# Helical minibinder variants against a two-component system response regulator

Target, a two-component system response regulator: MFEKKPVVGCVKKTVLVVDDEPDILTTVSEILEMNDYIVFTARNGNECLEKLEDLTPDLILLDVMMPGITTKEILDEMDQDEKLEKTKVIFLTAVGLTEAEKEHLLARKHVVDFIQKPFDVDDLIKRIKSAVG

Starting minibinder: QSAEEIIREIVKALLRIRRMIRRIRRLLQEIKRRARRGSEEDEEEEERLKEEYKEYVNLFFKLQSLRRELKRILRRLRRQ

The structures and outcomes here all come from computational prediction, and no binding was measured.

## The second helix and its neighbours

Round 1 changes Phe60 to His and Glu69 to Val in the binder's second helix, and predicted affinity is far lower. Phe60 lies against target Asp23, Ile24 and Thr27. The more polar histidine hydrogen-bonds to Thr27 but leaves Ile24, which may be a poor trade. Position 69 has no steady contact either way, while binder Arg68 loses its salt bridge to target Glu21.

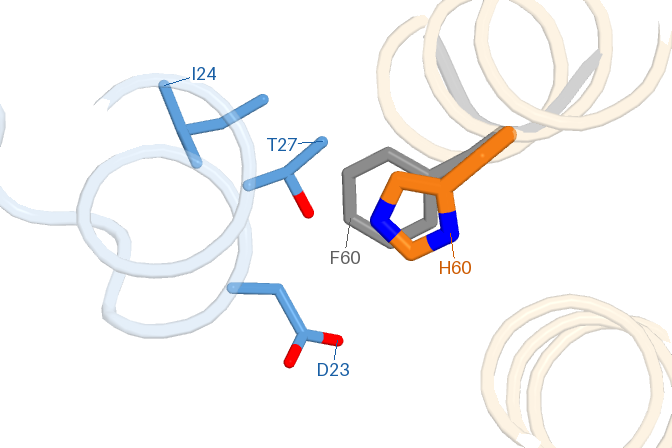
Phe60 to His beside target Asp23, Ile24 and Thr27, with the old side chain gray, the new one orange and target residues blue. The close-ups each come from a single predicted structure, whose polar contacts are dashed; some don't hold up in repeat predictions, and the text doesn't count them.

Round 2 changes Asn58 to Asp and Lys62 to Met, and the variant scores far below the starting design. Asn58 hydrogen-bonds to target Asp120 and the backbone of Val121, and Lys62 rests on target Pro118. The variant cannot be placed reliably. Aspartate lacks asparagine's hydrogen-bond donor and would bring negative charge near Asp120, a plausible cause.

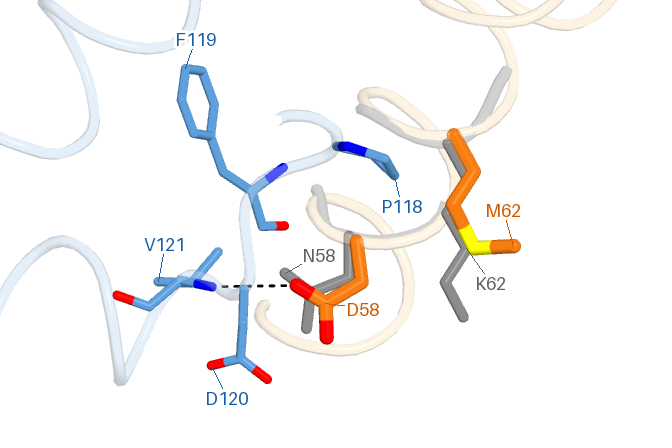
Asn58 to Asp and Lys62 to Met near target Pro118, Asp120 and Val121.

Round 3 changes Asn58 to Phe, Phe61 to Met and Ser65 to Trp, and the modelled interaction gets much weaker. Phe61, midway along the second helix, sits among target Ile24, Thr27, Val28, Ile31 and Phe119, a largely hydrophobic patch. Methionine keeps Ile24 and Phe119 but slides toward Lys117 and Pro118. Phe58 cannot make the old hydrogen bonds, and Trp65 loses the serine's contact with target Pro118.

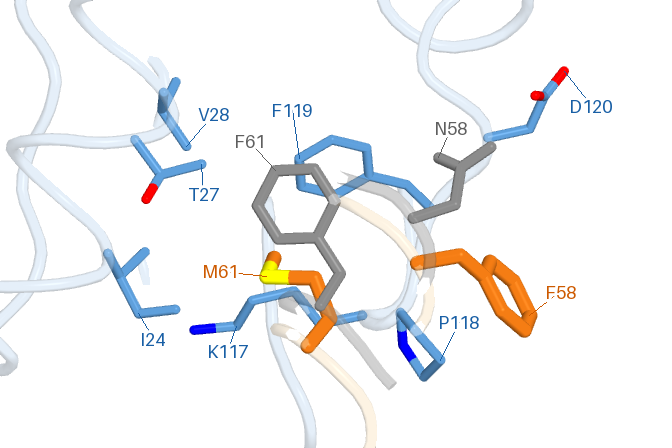
Phe61 to Met and Asn58 to Phe near target Ile24, Val28, Phe119 and Asp120.

Round 4 changes Arg18 to Ala, Asn58 to Asp and Arg67 to Ser, and the design ranks far worse. Arg18, in the first helix, hydrogen-bonds to target Thr27 and pairs with Glu30, while Arg67, in the second, pairs with target Glu21. No dependable binding arrangement emerges. Removing positive charges and adding a negative one probably suits this acidic surface badly.

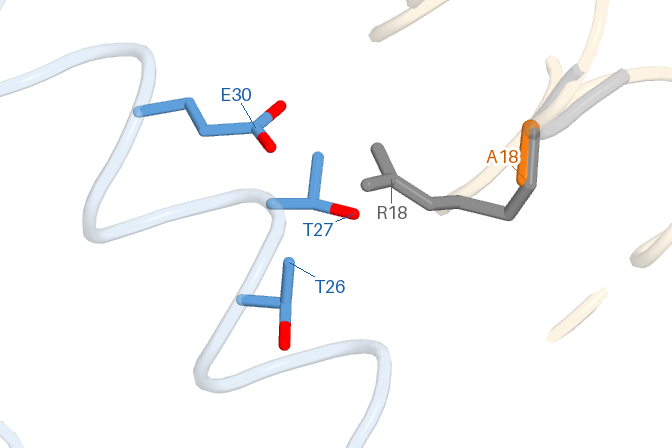
Arg18 to Ala near target Thr27 and Glu30, with the variant laid onto the earlier pose.

Round 5 changes Asn58 to Lys, Phe61 to Ala and Lys62 to Arg, and the variant is much less likely to bind, by the model. Its position on the target is uncertain. Alanine would leave the hydrophobic patch mostly uncovered, and lysine may be too long to copy the hydrogen bonds of Asn58.

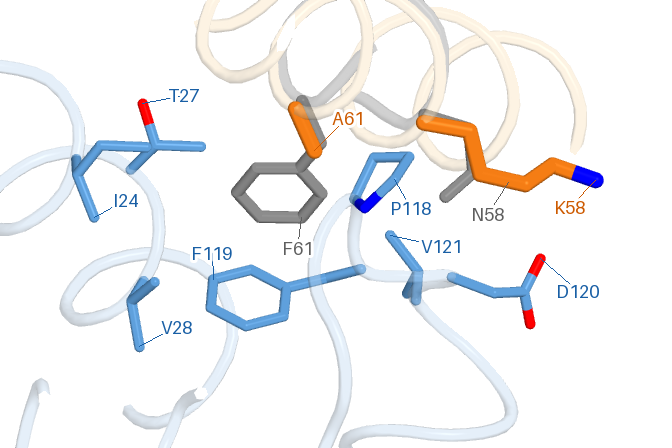
Phe61 to Ala and Asn58 to Lys near target Ile24, Phe119 and Asp120, with the variant laid onto the earlier pose.

Round 6 changes Ser65 to Ile and Arg68 to Ala, and predicted affinity is again far lower. Arg68, late in the second helix, forms salt bridges with the target's acidic Asp19, Asp20 and Glu21. Without them the binder sits differently: Ala68 meets target Asp23 and Ile24, and Ile65 spreads beyond Pro118 to Ile24, Thr27, Lys117 and Phe119. The added nonpolar contact apparently does not make up for the lost charge pairing.

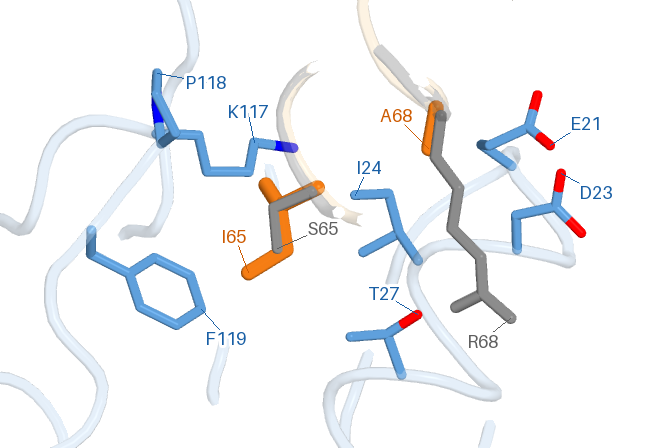
Arg68 to Ala and Ser65 to Ile near target Glu21, Ile24 and Pro118, with the old binder laid onto the new pose.

## Both helices along the target's helical face

Round 7 changes Arg25 to Met, Gln64 to Ala and Arg72 to Tyr, and the variant scores above the starting design. Met25, in the first helix, stays against target Met34 but gives up the arginine's contacts with Glu30 and Glu33. Ala64 keeps target Ile24 and drops a hydrogen bond to Asp23, which binder Arg67 now engages through a salt bridge. Binder Arg68 gains a hydrogen bond to the backbone of target Met65, and position 72 has no steady contact before or after. A smaller residue at 64 may let the arginines settle in, but no change is tested alone. All three carry forward in the best design so far.

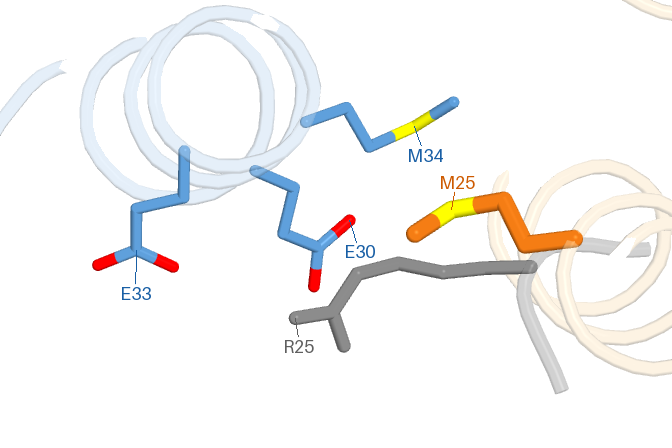
Arg25 to Met beside target Glu30, Glu33 and Met34.

Round 8 changes Lys54 to Arg and Ala64 to Tyr, and the design ranks far worse than the best design so far. Arg54, in the second helix, keeps the lysine's salt bridge to target Asp122 and contact with Val121, losing only Met1. Tyr64 reaches target Glu21 as well as Ile24, while binder Phe60 leaves Ile24 and Arg68 loses its backbone hydrogen bond. The large ring may be crowding its neighbours.

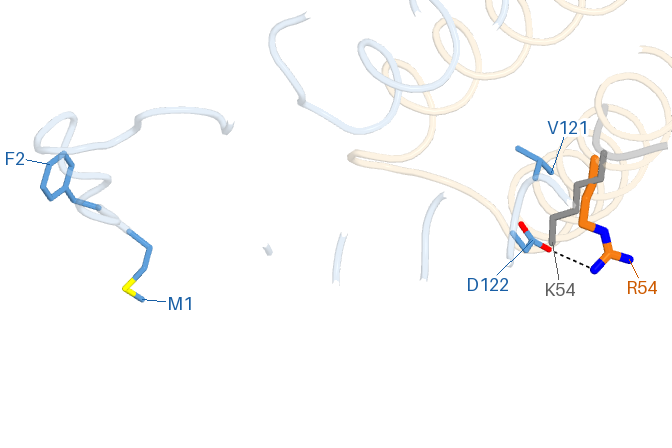
Lys54 to Arg near target Met1, Val121 and Asp122.

Round 9 changes Leu28 to Lys, Lys50 to Arg and Phe61 to Leu, and the modelled interaction gets weaker. Binder positions 28 and 50, one on each helix, both leave target Phe2. Lys28 finds salt bridges with target Glu30 and Glu33, and Arg50 only grazes Met34. Leu61 retains just Phe119 of the hydrophobic patch, suggesting that a smaller nonpolar side chain cannot span it.

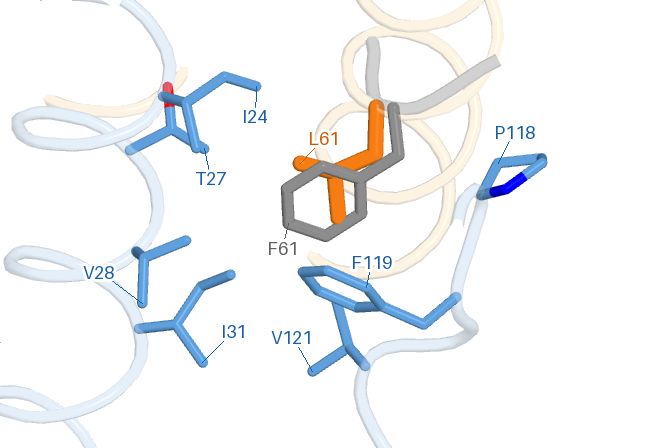
Phe61 to Leu among target Ile24, Val28, Ile31 and Phe119.

Round 10 changes Arg18 to Trp and Lys54 to Ala, and the variant scores far below the best design so far. No trustworthy placement results. Neither new residue can form the old salt bridges, to target Glu30 and Asp122 respectively, so lost charge pairing is one possible reason.

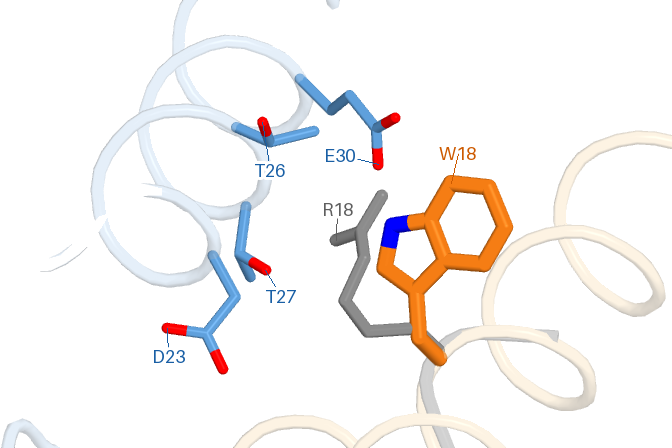
Arg18 to Trp near target Thr26, Thr27 and Glu30, with the variant laid onto the earlier pose.

## The hydrophobic patch and its rim

Round 11 changes Lys54 to Val, Phe61 to Val and Ser65 to Glu, and predicted affinity is much lower. The binder's placement is again unreliable. The valines remove the charge facing target Asp122 and the ring covering the patch, and glutamate adds bulk and negative charge where serine meets target Pro118. Any of these could contribute.

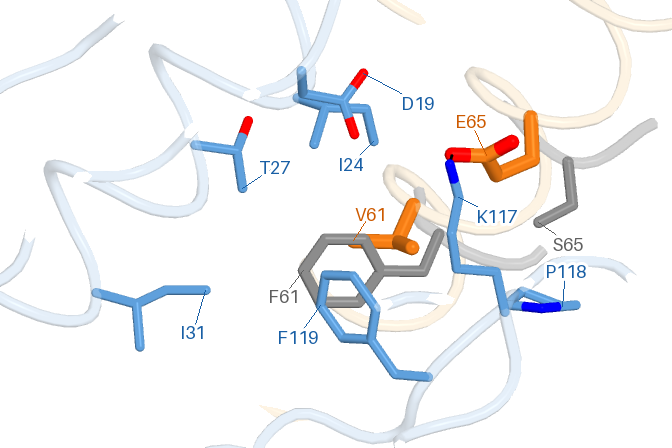
Phe61 to Val and Ser65 to Glu near target Ile24, Pro118 and Phe119.

Round 12 changes Leu28 to Tyr and Phe61 to Ala, and the design is far less likely to bind, by the model. Binder Tyr28 trades target Phe2 for Met34. Ala61 reaches only target Pro118 and Phe119, while binder Phe60 slips off Ile24 and Thr27 and Arg67 loses target Glu21. The ring at 61 seems to help seat the surrounding helix.

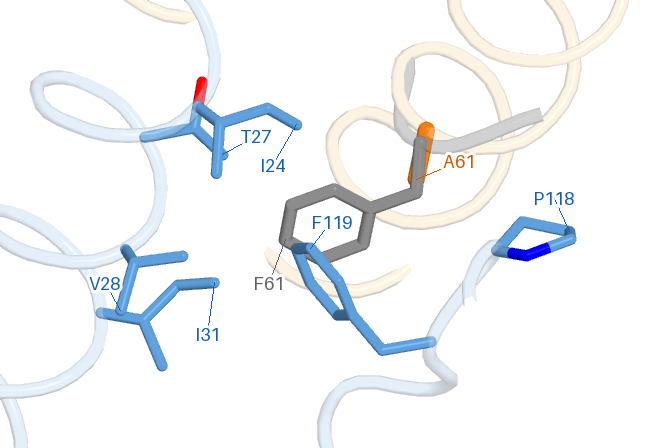
Phe61 to Ala among target Ile24, Val28, Pro118 and Phe119.

Round 13 changes Arg18 to His, Phe60 to His and Ser65 to Phe, and the variant ranks far worse. Its contacts are too uncertain to read. Mostly uncharged histidine is probably a weak substitute both for arginine beside target Glu30 and for phenylalanine over Ile24, and Phe65 may crowd target Pro118.

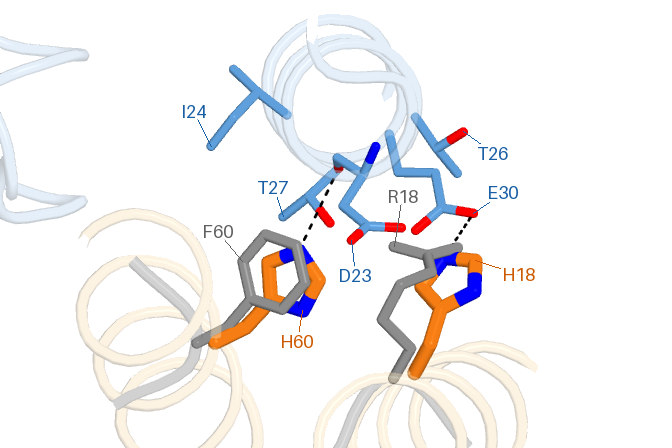
Arg18 to His and Phe60 to His near target Ile24, Thr27 and Glu30.

Round 14 changes Ala35 to Met and Ser65 to Ala, and predicted affinity is higher. Ala65 keeps the contact with target Pro118. It is small, nonpolar and helix-favoring, which plausibly suits a close approach to the proline ring. Met35, in the first helix, brushes target Met34, which the alanine did not steadily reach. Binder Arg18 lets go of target Thr26, Thr27 and Glu30, but binder Lys32 and Tyr53 take up Glu30, and Tyr53 also meets target Ile31. The two changes cannot be credited separately, and both join the best design so far.

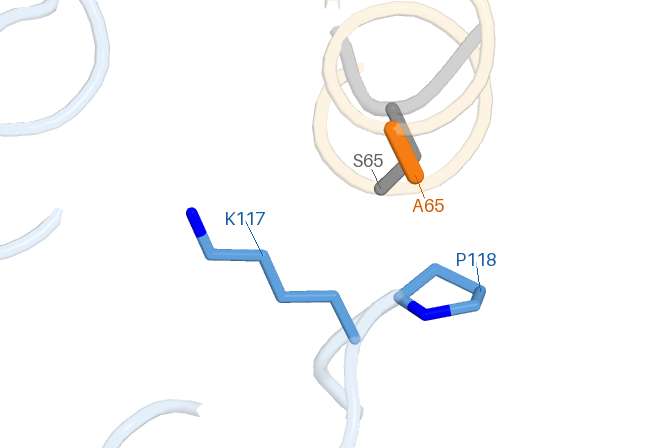
Ser65 to Ala beside target Lys117 and Pro118.

Round 15 changes Ile17 to Val and Arg23 to Pro, and the variant scores about level with the best design so far. Neither first-helix position contacts the target steadily, before or after, which may explain the tolerance, although proline usually disrupts helices. Binder Lys71 gains a salt bridge to target Glu21 without evident benefit. The changes are not kept.

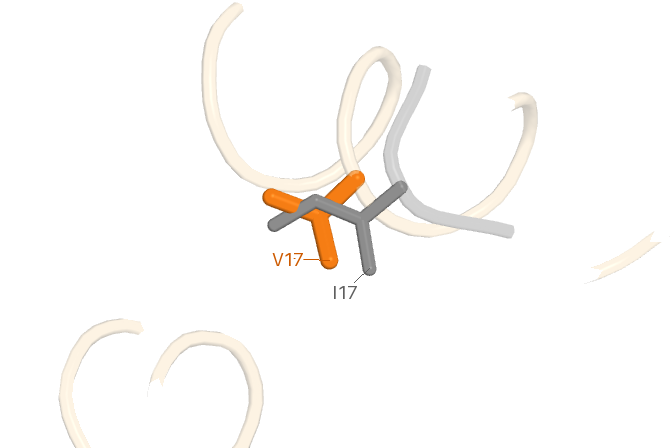
Ile17 to Val, with no target residue close enough to be drawn.

Round 16 changes Lys54 to Arg, Phe61 to Val and Ala65 to Trp, and the modelled interaction gets far weaker. Arg54 still pairs with target Asp122, but Val61 loses Ile24, Thr27 and Val28, touching only Pro118 and Phe119. Trp65 lies against target Lys117 and Pro118, and binder Ala64 leaves Ile24. Bulk at the rim apparently cannot replace the ring in the middle.

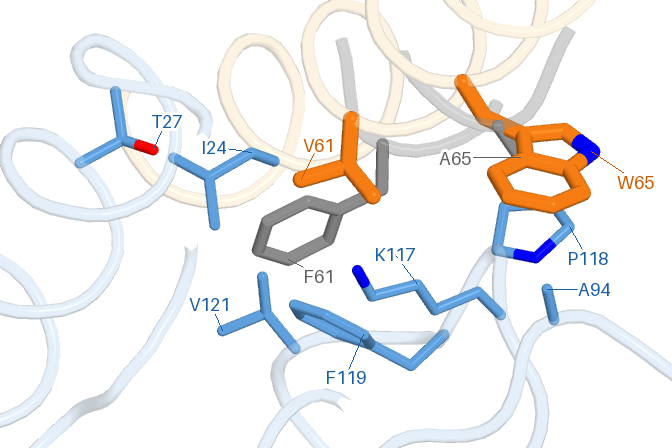
Phe61 to Val and Ala65 to Trp near target Ile24, Lys117, Pro118 and Phe119.

## The target's acidic cluster

Round 17 changes Gln29 to Arg, Arg67 to Tyr and Arg68 to Lys, and predicted affinity is essentially unchanged. Arg29, in the first helix, loses the glutamine's faint contact with target Glu30. Tyr67 rests against target Glu21, giving up salt bridges to it and to Asp23, which binder Arg22 picks up. Lys68 keeps the arginine's bridges to target Asp19, Asp20 and Asp63, though not Glu21, suggesting that either positive residue can serve. These changes are not kept.

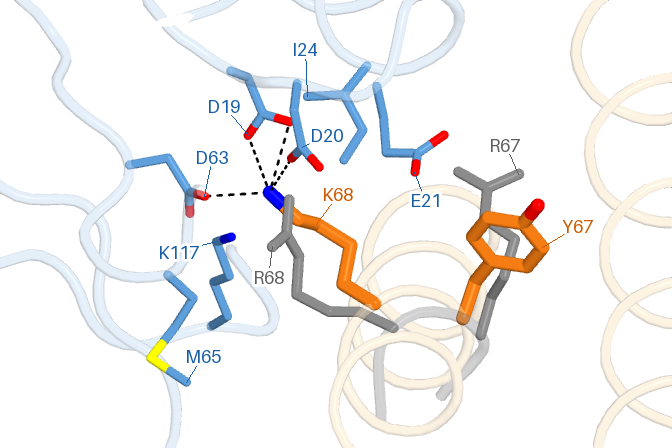
Arg68 to Lys and Arg67 to Tyr near target Asp19, Asp20, Glu21 and Asp63.

Round 18 changes Tyr53 to Phe, Arg67 to Ile and Arg68 to Gln, and the design ranks worse. Phe53 stays against target Ile31 and Met34 but lacks the hydroxyl that bonded to Glu30. Ile67 has no steady contact, and Gln68 hydrogen-bonds to target Lys117 instead of pairing with the acids. Since round 17 tolerates losing both that Glu30 bond and the charge at 67, the neutral residue at 68 is the likeliest cause.

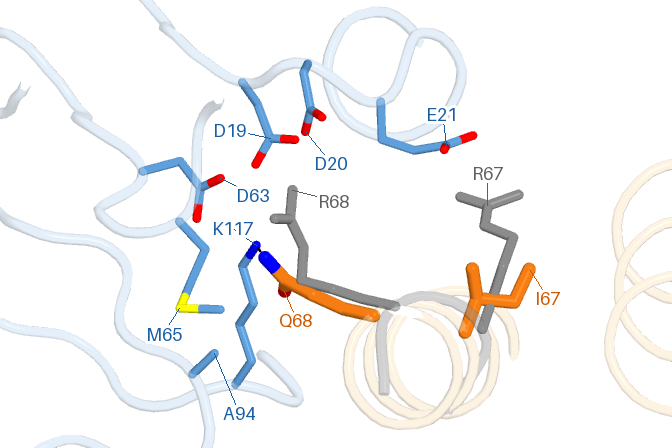
Arg68 to Gln and Arg67 to Ile near target Asp19, Glu21, Asp63 and Lys117.

## What this target wants from a binder

The best design overall comes from round 14 and carries Arg25 to Met, Ala35 to Met, Gln64 to Ala, Ser65 to Ala and Arg72 to Tyr. It ranks far better than the start, with a confidently predicted interface.

Final sequence: QSAEEIIREIVKALLRIRRMIRRIMRLLQEIKRRMRRGSEEDEEEEERLKEEYKEYVNLFFKLAALRRELKYILRRLRRQ

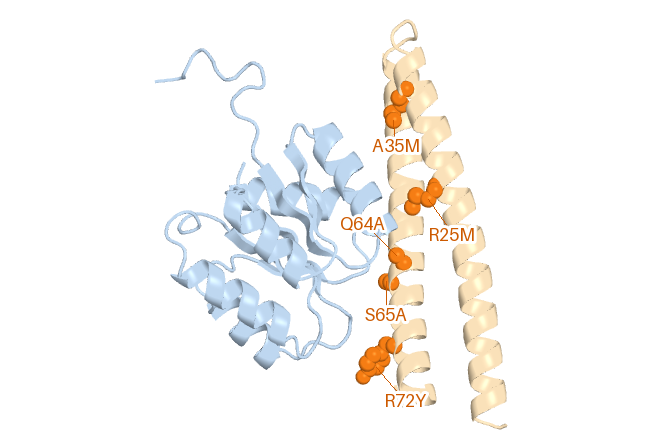
The final complex, with the target pale blue, the binder pale orange and side chains that differ from the start as orange spheres.

Every round combines changes, so preferences at single positions are inferences. The predictions favor a second helix with a nonpolar middle: Phe61 across target Ile24, Thr27, Val28 and Phe119, flanked by binder Phe60 and Val57, with Tyr53 against target Ile31 and Met34. Small alanines suit binder positions 64 and 65, where the helix passes target Ile24 and Pro118.

Around this core, the predictions favor polar partners for the target's acids. Binder Asn58 bonds to target Asp120 and the Val121 backbone, binder Lys54 pairs with target Asp122, and binder Lys32 with target Glu30. Position 68 appears to need arginine or lysine for target Asp19, Asp20 and Asp63, despite the like charge of nearby Lys117. Arg67 looks more replaceable. Arg18 is ambiguous, since variants replacing it score poorly, yet the final design does without its contacts.

The predictions argue against replacing Phe60, Phe61 or Asn58, placing bulky side chains at 64 or 65, removing the charge at 68, or adding acidic residues opposite this already acidic surface.